# Building a Helical Minibinder Against a Bacterial Methyltransferase

The most distinctive residue at this site was an arginine just past a glycine-rich loop, with an aspartate right beside it. A binder arriving here met a positive and a negative charge side by side, so it needed different chemistry within a very short stretch.

The target was a SAM-dependent methyltransferase from Alphaproteobacteria, one of the enzymes that transfer methyl groups from S-adenosylmethionine.

Target sequence: MLHLFPQPPARVLDVGAGSGRDAAALATRGHRVVAVEPTESLRAEGMHRHEGKAIKWVDAQLPALEGLGPRAGRFDLILLTAVWMHLEEERQAGMEALASLLAPSGRLSLSLRHGPVPRGRRMFDVPAEETIALASSSGLRLVHCVDREDMLGRANVRWSFVVVEKH

That arginine was Arg21 and its neighbor Asp22. Beyond them lay a greasy patch built from Thr81, Trp159 and Phe161, and then a mixed edge formed by Arg148, Asp150, Met151, Leu152 and Arg154.

The binder was an 83-residue helical minibinder.

Starting binder sequence: SSDEEEAERRGKETFRLLERLFEEAKRRGALTDNQARDFRLALKENEFWGYAKSPELLELLLRFIKRALRDARGRSGSSRRSR

This is the structural model for those sequences.
């Protein structure tokens, strides 16, 4: 997938950054990263573990991403790694917000987990086709879509990896 | 409860071991690109739900990563490839 990402230096938004493994890797490659994570303990851990890297940490979440503020600007790459399948009714608003944050030729990369929902978890099996259609209605075009089995041997788990681009 | 606190502590310790083994596996070329991506996604998902909430997932990840490292040590020059 890295061949589908911009060359550094680029402006990257990592939505649902967790403790920042992806954000830190991208910052180390020379990108400028805004890491969005609403969970305070994960955000605090990420800020501590990755101190000194080119990462700005923000308390925000889909759909509105209000914590980014007006100076967030536009991004060459937006990552939704294992985040999109946790939305239910907010997907249209979320996609519109993401599309508005993309720079011209900017790309949105999503990973979608399919399979039975683990007990006690709020997660939805979101079809890749639905996600692609929603992105298209927001002015983004499909660049890449791959569906495959989980490589860790979980028979009930499949992945869709989707990349869409703003004109 | 103290039982829940102990389970969370143990889960976090296992998670940190998994992270160390994952970095080792990457350095040794023990994982395909798709395996590394899926492992990273599983780590992030577990982080999101809490360290004690999926002991079965942590166990599966441990078995997987230890096997990958073991196989890499025994291989006679197998290549590692991007996917």
């Amino acid at each position: 997938m890295l061949h589908l990402f911009p060359q550094p230096p680029a402006r990257v938004l990592d939505v649902g950054a967790g403790s920042g493994r992806d954000a830190a890797a991208l910052a180390t490659r020379g990108h400028r990263v805004v890491a969005v994570e609403p969970t305070e303990s994960l955000r605090a851990e990420g800020m501590h573990r990755h101190e000194g890297k080119a990462i700005k940490w923000v308390d925000a979440q889909l759909p509105a991403l209000e914590g980014l503020g007006p100076r967030a600007g536009r991004f060459d790459l937006i990552l939704l790694t294992a985040v999109w399948m946790h939305l239910e009714e907010e997907r249209q608003a979320g996609m519109e917000a993401l599309a508005s944050l993309l720079a011209p030729s900017g790309r949105l990369s999503l990973s979608l987990r399919h399979g039975p929902v683990p007990r006690g978890r709020r997660m939805f099996d979101v079809p890749a086709e639905e996600t692609i259609a929603l992105a298209s209605s927001s002015g983004l075009r499909l660049v890449h879509c791959v569906d495959r089995e989980d490589m860790l041997g979980r028979a009930n788990v499949r992945w869709s990896f989707v990349v869409v681009e703003k004109h | 409860s103290s039982d829940e606190e102990e389970a969370e502590r143990r889960g976090k310790e296992t998670f940190r071991l998994l992270e160390r083994l994952f970095e080792e596996a990457k350095r040794r070329g023990a994982l395909t690109d798709n395996q590394a991506r899926d492992f990273r996604l599983a780590l992030k998902e577990n982080e999101f739900w809490g360290y004690a909430k999926s002991p079965e997932l942590l166990e599966l990840l441990l078995r997987f990563i230890k096997r990958a490292l073991r196989d890499a040590r025994g291989r006679s020059g197998s290549s590692r490839r991007s996917r």

Its second helix did most of the work, running from Asn34 to Trp49 across the site. The first helix added charged contacts through Arg16 and Glu19, and the third leaned on target Arg154 and Leu152 through Leu57, Leu60 and Phe64. The structures were computed, and the binding changes reported here are a model's forecasts, not laboratory observations.

Each candidate was compared with the parent sequence, meaning the best design so far.

## Serine in place of Asn34

With serine in place of Asn34, the binder was predicted to bind the target far less strongly, so the parent sequence stayed as it was. Asn34 sat near the start of helix 2, where it lay against target Arg148. The model could not place the serine variant reliably, so its new contacts cannot be read. One plausible reason is size: serine is smaller and offers less surface to a long arginine.

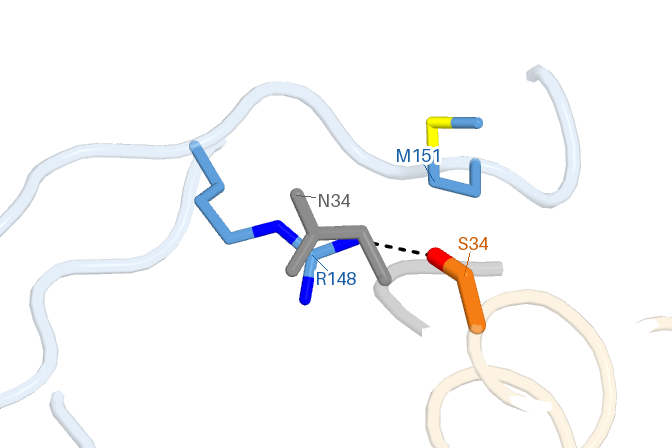
Serine in place of binder Asn34, with the old side chain gray, the new one orange, and target Arg148 and Met151 blue. The close-ups each come from a single predicted structure, whose polar contacts are dashed; the description keeps to bonds found in a majority of the models.

## Tyrosine in place of Leu43, asparagine in place of Lys44

Predicted affinity for tyrosine at Leu43 with asparagine at Lys44: a large decline from the parent sequence. The pair was dropped. In the parent, binder Leu43 only grazed target Arg21. Lys44 did more, with its side chain hydrogen-bonded to the backbone of target Gly16 and Thr81 and resting against Thr81. No trustworthy pose emerged for the candidate. Asparagine is shorter and uncharged, so it may have failed to replace the lysine, but the two replacements came together and the blame cannot be divided.

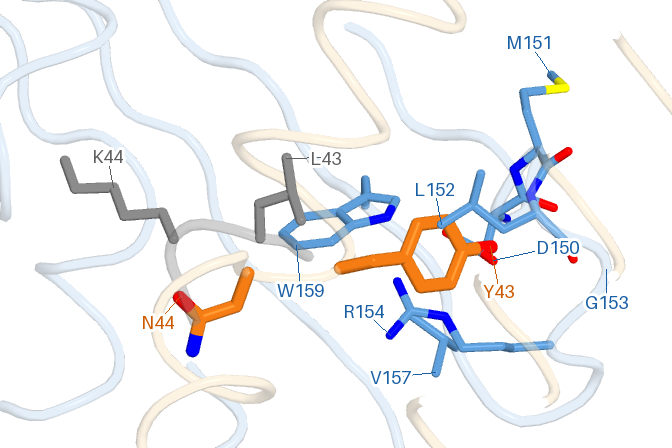
Asparagine in place of Lys44 and tyrosine in place of Leu43, laid onto the earlier design's pose, with target Asp150, Met151, Leu152, Gly153, Arg154, Val157 and Trp159.

## Aspartate in place of Leu57, valine in place of Phe64

Looking at aspartate for Leu57 together with valine for Phe64, the predicted binding verdict was strongly unfavorable, and neither was kept. Both positions were on helix 3. Leu57 had rested on target Arg154, and Phe64 on target Leu152. Opposite charge might have been expected to suit Arg154, so the contacts do not explain the aspartate's part. Valine is smaller than phenylalanine and may have covered Leu152 less well. The variant's own pose was too uncertain to settle the matter.

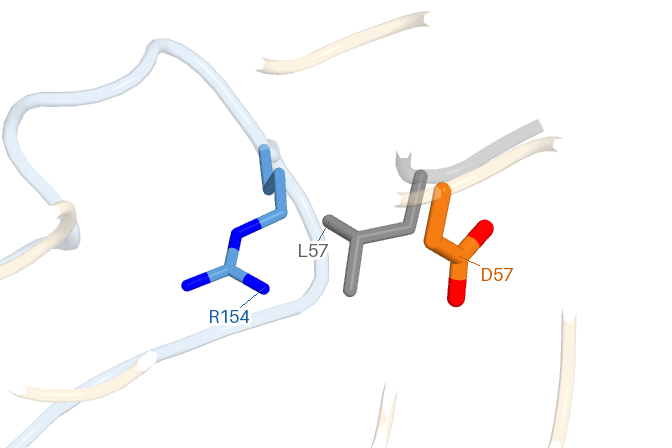
Aspartate in place of binder Leu57, laid onto the earlier design's pose, with target Arg154.

## Tyrosine in place of Asn34 and of Leu41

With tyrosine at both Asn34 and Leu41, the binder was predicted to bind far less strongly, and the parent sequence was unchanged. This time the model did give a readable pose. Tyr34 still lay against target Arg148 and gained a hydrogen bond to it. Leu41 had nestled against target Thr81, Trp159 and Phe161; Tyr41 kept the first two, lost Phe161 and touched Ser111 instead. Away from the edits, binder Arg16 lost its salt bridge with target Glu45. The bulkier, more polar Tyr41 may have suited the greasy patch less well than leucine, though the pair leaves that unproven.

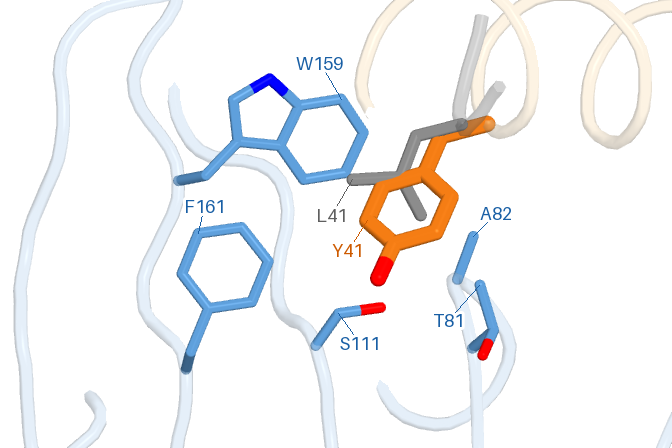
Tyrosine in place of binder Leu41, with target Thr81, Ala82, Ser111, Trp159 and Phe161.

## Lysine in place of Leu41, glutamate in place of Phe64

Predicted affinity for lysine at Leu41 with glutamate at Phe64: a large decline from the parent sequence. Both replacements were discarded. Each put a charge where the parent had a greasy side chain, Leu41 facing target Thr81, Trp159 and Phe161, and Phe64 facing target Leu152. The candidate's placement was not dependable, so only the lost contacts can be discussed. Burying charge against such surfaces is usually costly, which may be the reason here, but the shares of the two edits remain unknown.

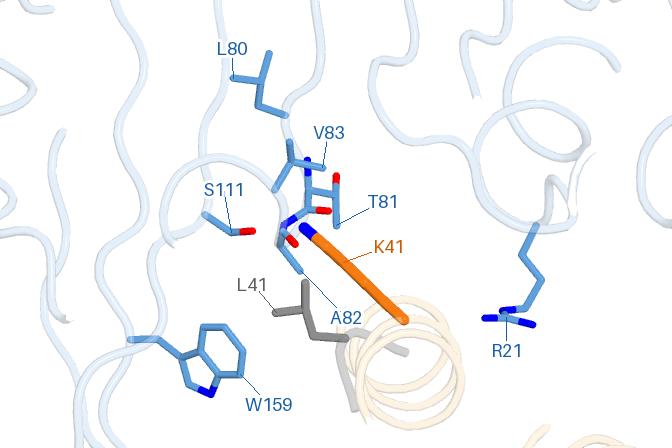
Lysine in place of binder Leu41, laid onto the earlier design's pose, with target Arg21, Leu80, Thr81, Ala82, Val83, Ser111 and Trp159.

## Alanine in place of Trp49

Looking at alanine in place of Trp49, the predicted binding verdict was favorable, and this candidate became the new parent sequence. Trp49, at the end of helix 2, had spread over target His86, Arg121 and Arg122. Alanine kept only a contact with Arg121. Elsewhere, binder Lys44 gained a salt bridge with target Asp22, and binder Phe48 came to rest on target Val83. Perhaps the large tryptophan had held this end of the helix in a less suitable position, and the small alanine let its neighbors settle.

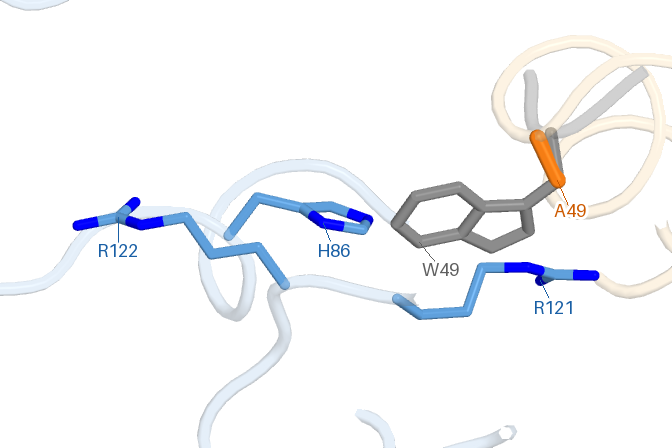
Alanine in place of binder Trp49, with target His86, Arg121 and Arg122.

## Aspartate in place of Glu45

With aspartate in place of Glu45, the binder was predicted to bind far less strongly, and the parent sequence, now carrying Ala49, was retained. Binder Glu45 made salt bridges with target Arg113 and Arg154. Aspartate keeps the negative charge but is shorter, so it may not have reached both arginines. That is an inference from size alone, because the model gave no reliable position for the new side chain.

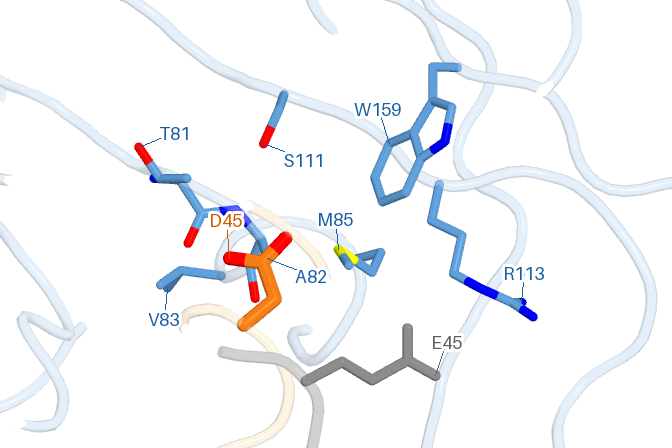
Aspartate in place of binder Glu45, laid onto the earlier design's pose, with target Thr81, Ala82, Val83, Met85, Ser111, Arg113 and Trp159.

## Histidine in place of Arg16

Predicted affinity for histidine at Arg16: no real departure from the parent sequence, which was kept. On helix 1, binder Arg16 paired with target Glu45 but also sat close to target Arg49, a like charge. Histidine made only light contact with both. The lost attraction and the eased repulsion may roughly have cancelled.

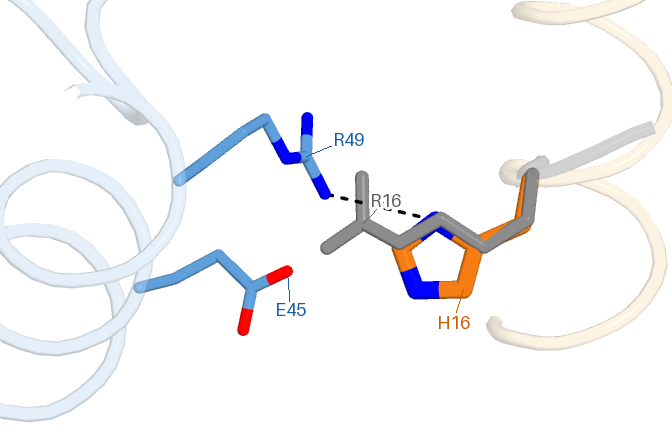
Histidine in place of binder Arg16, with target Glu45 and Arg49.

## Phenylalanine in place of Asp38

Looking at phenylalanine in place of Asp38, the predicted binding verdict was strongly unfavorable, and the edit was dropped. Binder Asp38 was a busy residue in helix 2. It formed a salt bridge with target Arg148, hydrogen-bonded through its side chain to the backbone of Met151, and touched Met151 and Leu152, all despite the like charge of nearby Asp150. Phenylalanine can supply neither the charge nor the side-chain hydrogen bond, a likely reason for the drop. Its actual placement stayed unclear.

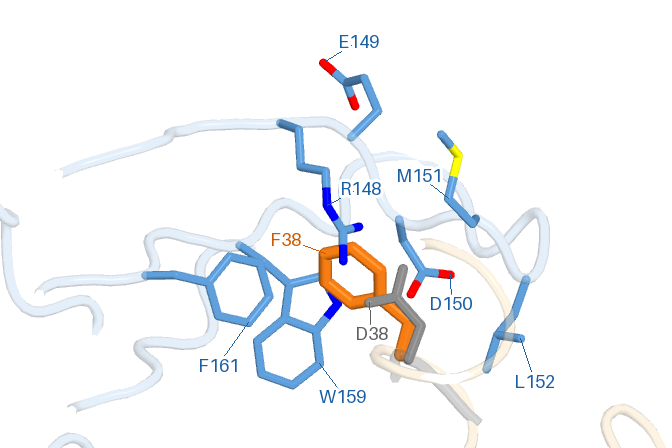
Phenylalanine in place of binder Asp38, laid onto the earlier design's pose, with target Arg148, Glu149, Asp150, Met151, Leu152, Trp159 and Phe161.

## Alanine in place of Asp38, phenylalanine in place of Glu47

With alanine at Asp38 and phenylalanine at Glu47, the binder was predicted to bind far less strongly, so the parent sequence stood. Asp38 had the contacts just described. Glu47 used its side chain to hydrogen-bond with both the backbone and the side chain of target Ser19, paired with target Arg21, and lay on target Leu42. Both new residues lack polar side chains, so those hydrogen bonds and salt bridges could not be kept. Which loss mattered more cannot be told, and the new pose was not trustworthy.

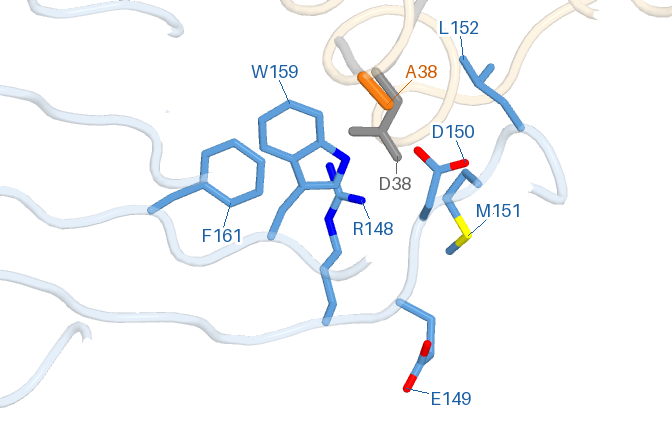
Alanine in place of binder Asp38, laid onto the earlier design's pose, with target Arg148, Glu149, Asp150, Met151, Leu152, Trp159 and Phe161.

## Methionine in place of Asp38, arginine in place of Lys44

Predicted affinity for methionine at Asp38 with arginine at Lys44: a large decline from the parent sequence. Neither was carried forward. Methionine removed the charge that had paired with target Arg148. At the other position, Lys44 had bonded to the backbone of target Gly16 and Thr81 and paired with target Asp22. Arginine keeps the positive charge, so the missing charge at 38 is the easier suspect, but the candidate had no dependable pose and the edits were not separated.

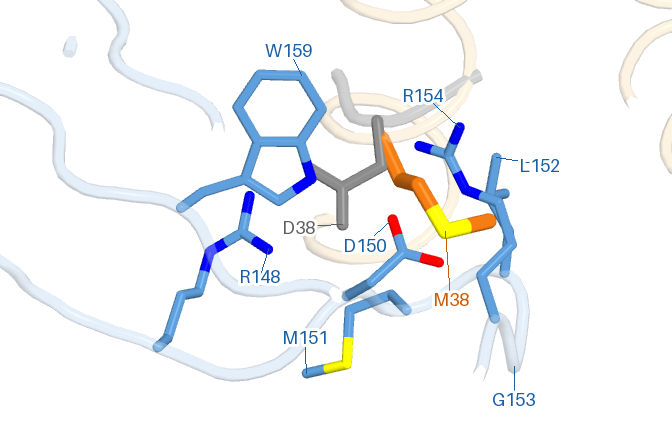
Methionine in place of binder Asp38, laid onto the earlier design's pose, with target Arg148, Asp150, Met151, Leu152, Gly153, Arg154 and Trp159.

## Glutamate in place of Asp38, glutamine in place of Glu45

Looking at glutamate for Asp38 together with glutamine for Glu45, the predicted binding verdict was strongly unfavorable, and the parent sequence was kept. Glutamate preserved the charge facing target Arg148, only on a longer side chain. Glutamine preserved the length of Glu45 but gave up the charge that had paired with target Arg113 and Arg154. That lost charge may have contributed, yet the pair does not isolate it, and the contacts in the new pose could not be read with confidence.

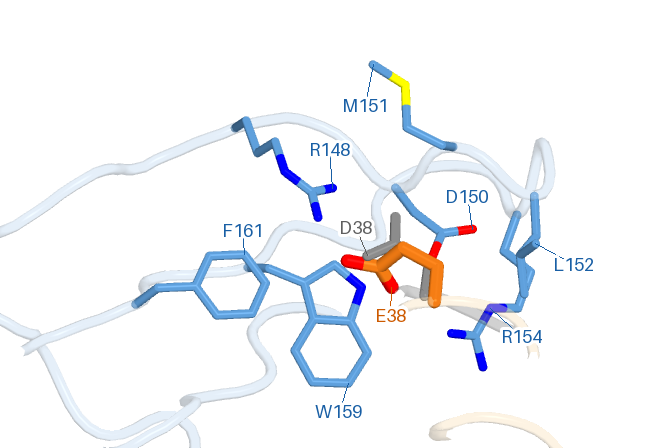
Glutamate in place of binder Asp38, laid onto the earlier design's pose, with target Arg148, Asp150, Met151, Leu152, Arg154, Trp159 and Phe161.

## Valine in place of Arg37, asparagine in place of Arg40

With valine at Arg37 and asparagine at Arg40, the binder was predicted to bind more strongly, and both replacements joined Ala49 in the new parent sequence. Arg37 had touched target Met1 and Phe161 while sitting near the like charge of target Arg148. Val37 kept the Phe161 contact. Arg40 had paired with target Asp22; Asn40 instead hydrogen-bonded to both Arg21 and Asp22 through its side chain, and to Arg21 through its own backbone. Some contacts disappeared, including the salt bridge between binder Glu47 and target Arg21. Relief of the repulsion near Arg148 may have helped, but the credit belongs to the pair.

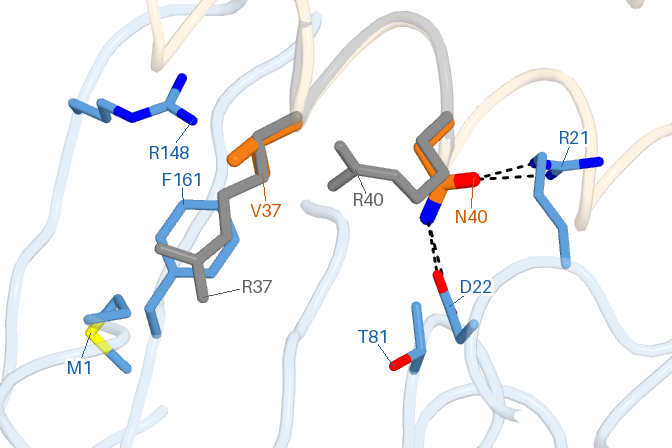
Valine in place of Arg37 and asparagine in place of Arg40, with target Met1, Arg21, Asp22, Thr81, Arg148 and Phe161.

## Aspartate in place of Glu47, tyrosine in place of Phe64

Predicted affinity for aspartate at Glu47 with tyrosine at Phe64: a decline from the parent sequence, which remained in place. Glu47 had hydrogen-bonded to the backbone and side chain of target Ser19 and lain on Leu42. Asp47 merely skimmed Gly18, Ser19, Arg21 and Leu42. Tyr64 kept its contact with target Leu152 and added a side-chain hydrogen bond to the backbone of Met151. The shorter acid's weaker hold is the likelier weakness, though the edits were tested only together.

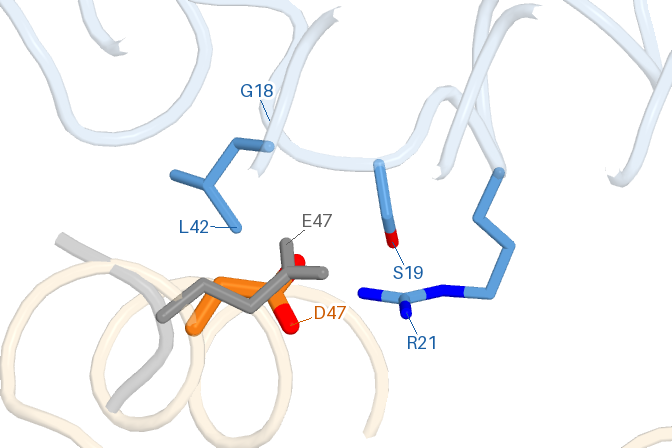
Aspartate in place of binder Glu47, with target Gly18, Ser19, Arg21 and Leu42.

## Glutamate in place of Phe48

Looking at glutamate in place of Phe48, the predicted binding verdict was neutral, and the parent sequence was not changed. Phe48 had lain against target Gly16, Ala82 and Val83. Glutamate gave up all three and sat near the like charge of target Glu37. On paper that looks like a loss, and the contacts do not explain why the prediction barely moved.

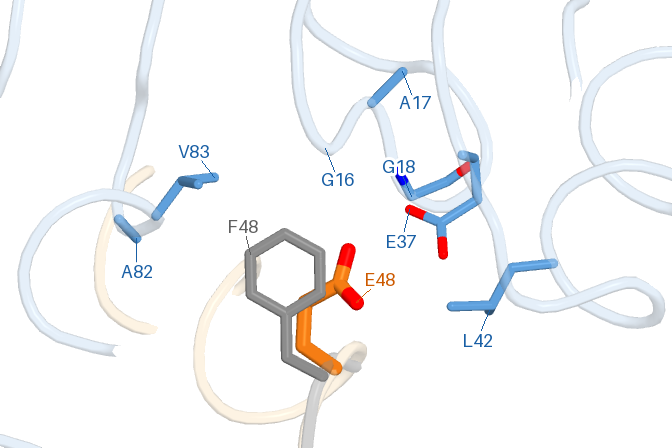
Glutamate in place of binder Phe48, with target Gly16, Ala17, Gly18, Glu37, Leu42, Ala82 and Val83.

## Glutamate in place of Asp3

With glutamate in place of Asp3, the binder was predicted to bind just as strongly, and the parent sequence stayed. This residue, near the start of helix 1, had no lasting contact with the target before or after. The charge was also unchanged, so there was little to shift the prediction.

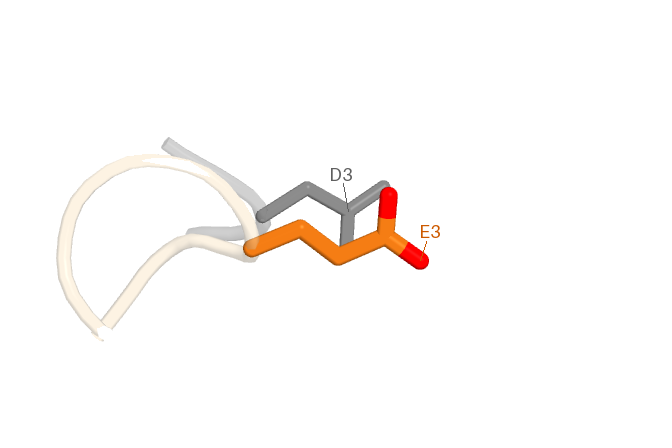
Glutamate in place of binder Asp3, where no target residue is close enough to be drawn.

## Glutamine in place of Asp38

Predicted affinity for glutamine at Asp38: about level with the parent sequence, so it was not adopted. Glutamine lost the salt bridge with target Arg148. In exchange, its side chain hydrogen-bonded to the backbone of Glu149 and Met151 and to Trp159, and it touched Met151 and Trp159. These new hydrogen bonds may have made up for the missing charge pair.

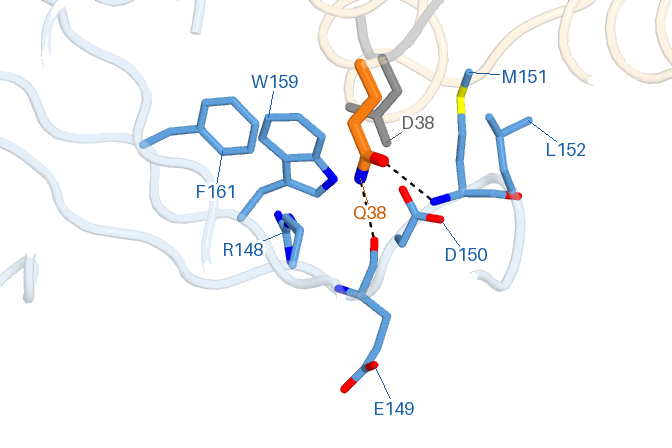
Glutamine in place of binder Asp38, with target Arg148, Glu149, Asp150, Met151, Leu152, Trp159 and Phe161.

## The design that came out ahead

The best predicted design was the parent sequence carrying Ala49, Val37 and Asn40, and it was predicted to bind better than the starting binder.

Final binder sequence: SSDEEEAERRGKETFRLLERLFEEAKRRGALTDNQAVDFNLALKENEFAGYAKSPELLELLLRFIKRALRDARGRSGSSRRSR

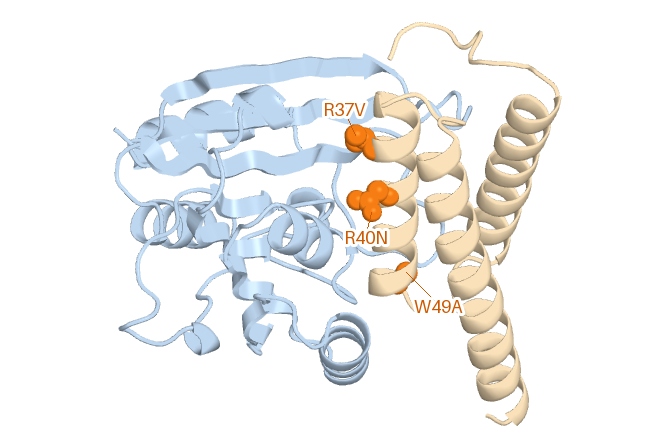
The whole final complex, with the target pale blue, the binder pale orange, and the side chains that differ from the start shown as orange spheres.

## What this target wants from a binder

The predictions favored a second helix that changes character along its length. Beside target Arg148 and Met151, position 38 needed a polar side chain that could hydrogen-bond. Aspartate and glutamine were predicted to be about equal, and phenylalanine was far worse. Alanine, methionine and glutamate also appeared in poor candidates, but always with a second edit. Nearby, position 34 favored asparagine over the smaller serine.

Position 45 favored a full-length glutamate facing target Arg113 and Arg154, since shortening it to aspartate was costly. Position 47 seemed to want glutamate near Ser19, and position 44 lysine near Gly16 and Asp22, though both were tested only in pairs. The same doubt covers the greasy residues: leucine at 41 against Thr81, Trp159 and Phe161, and phenylalanine at 64 against Leu152. Charge at either is best avoided.

Beside Arg21 and Asp22, asparagine at 40 came through well together with valine at 37, which sits on Phe161. At 49, small alanine was favored over bulky tryptophan. Positions 3, 16 and 48 tolerated the single changes tried, so they look like freer places to vary.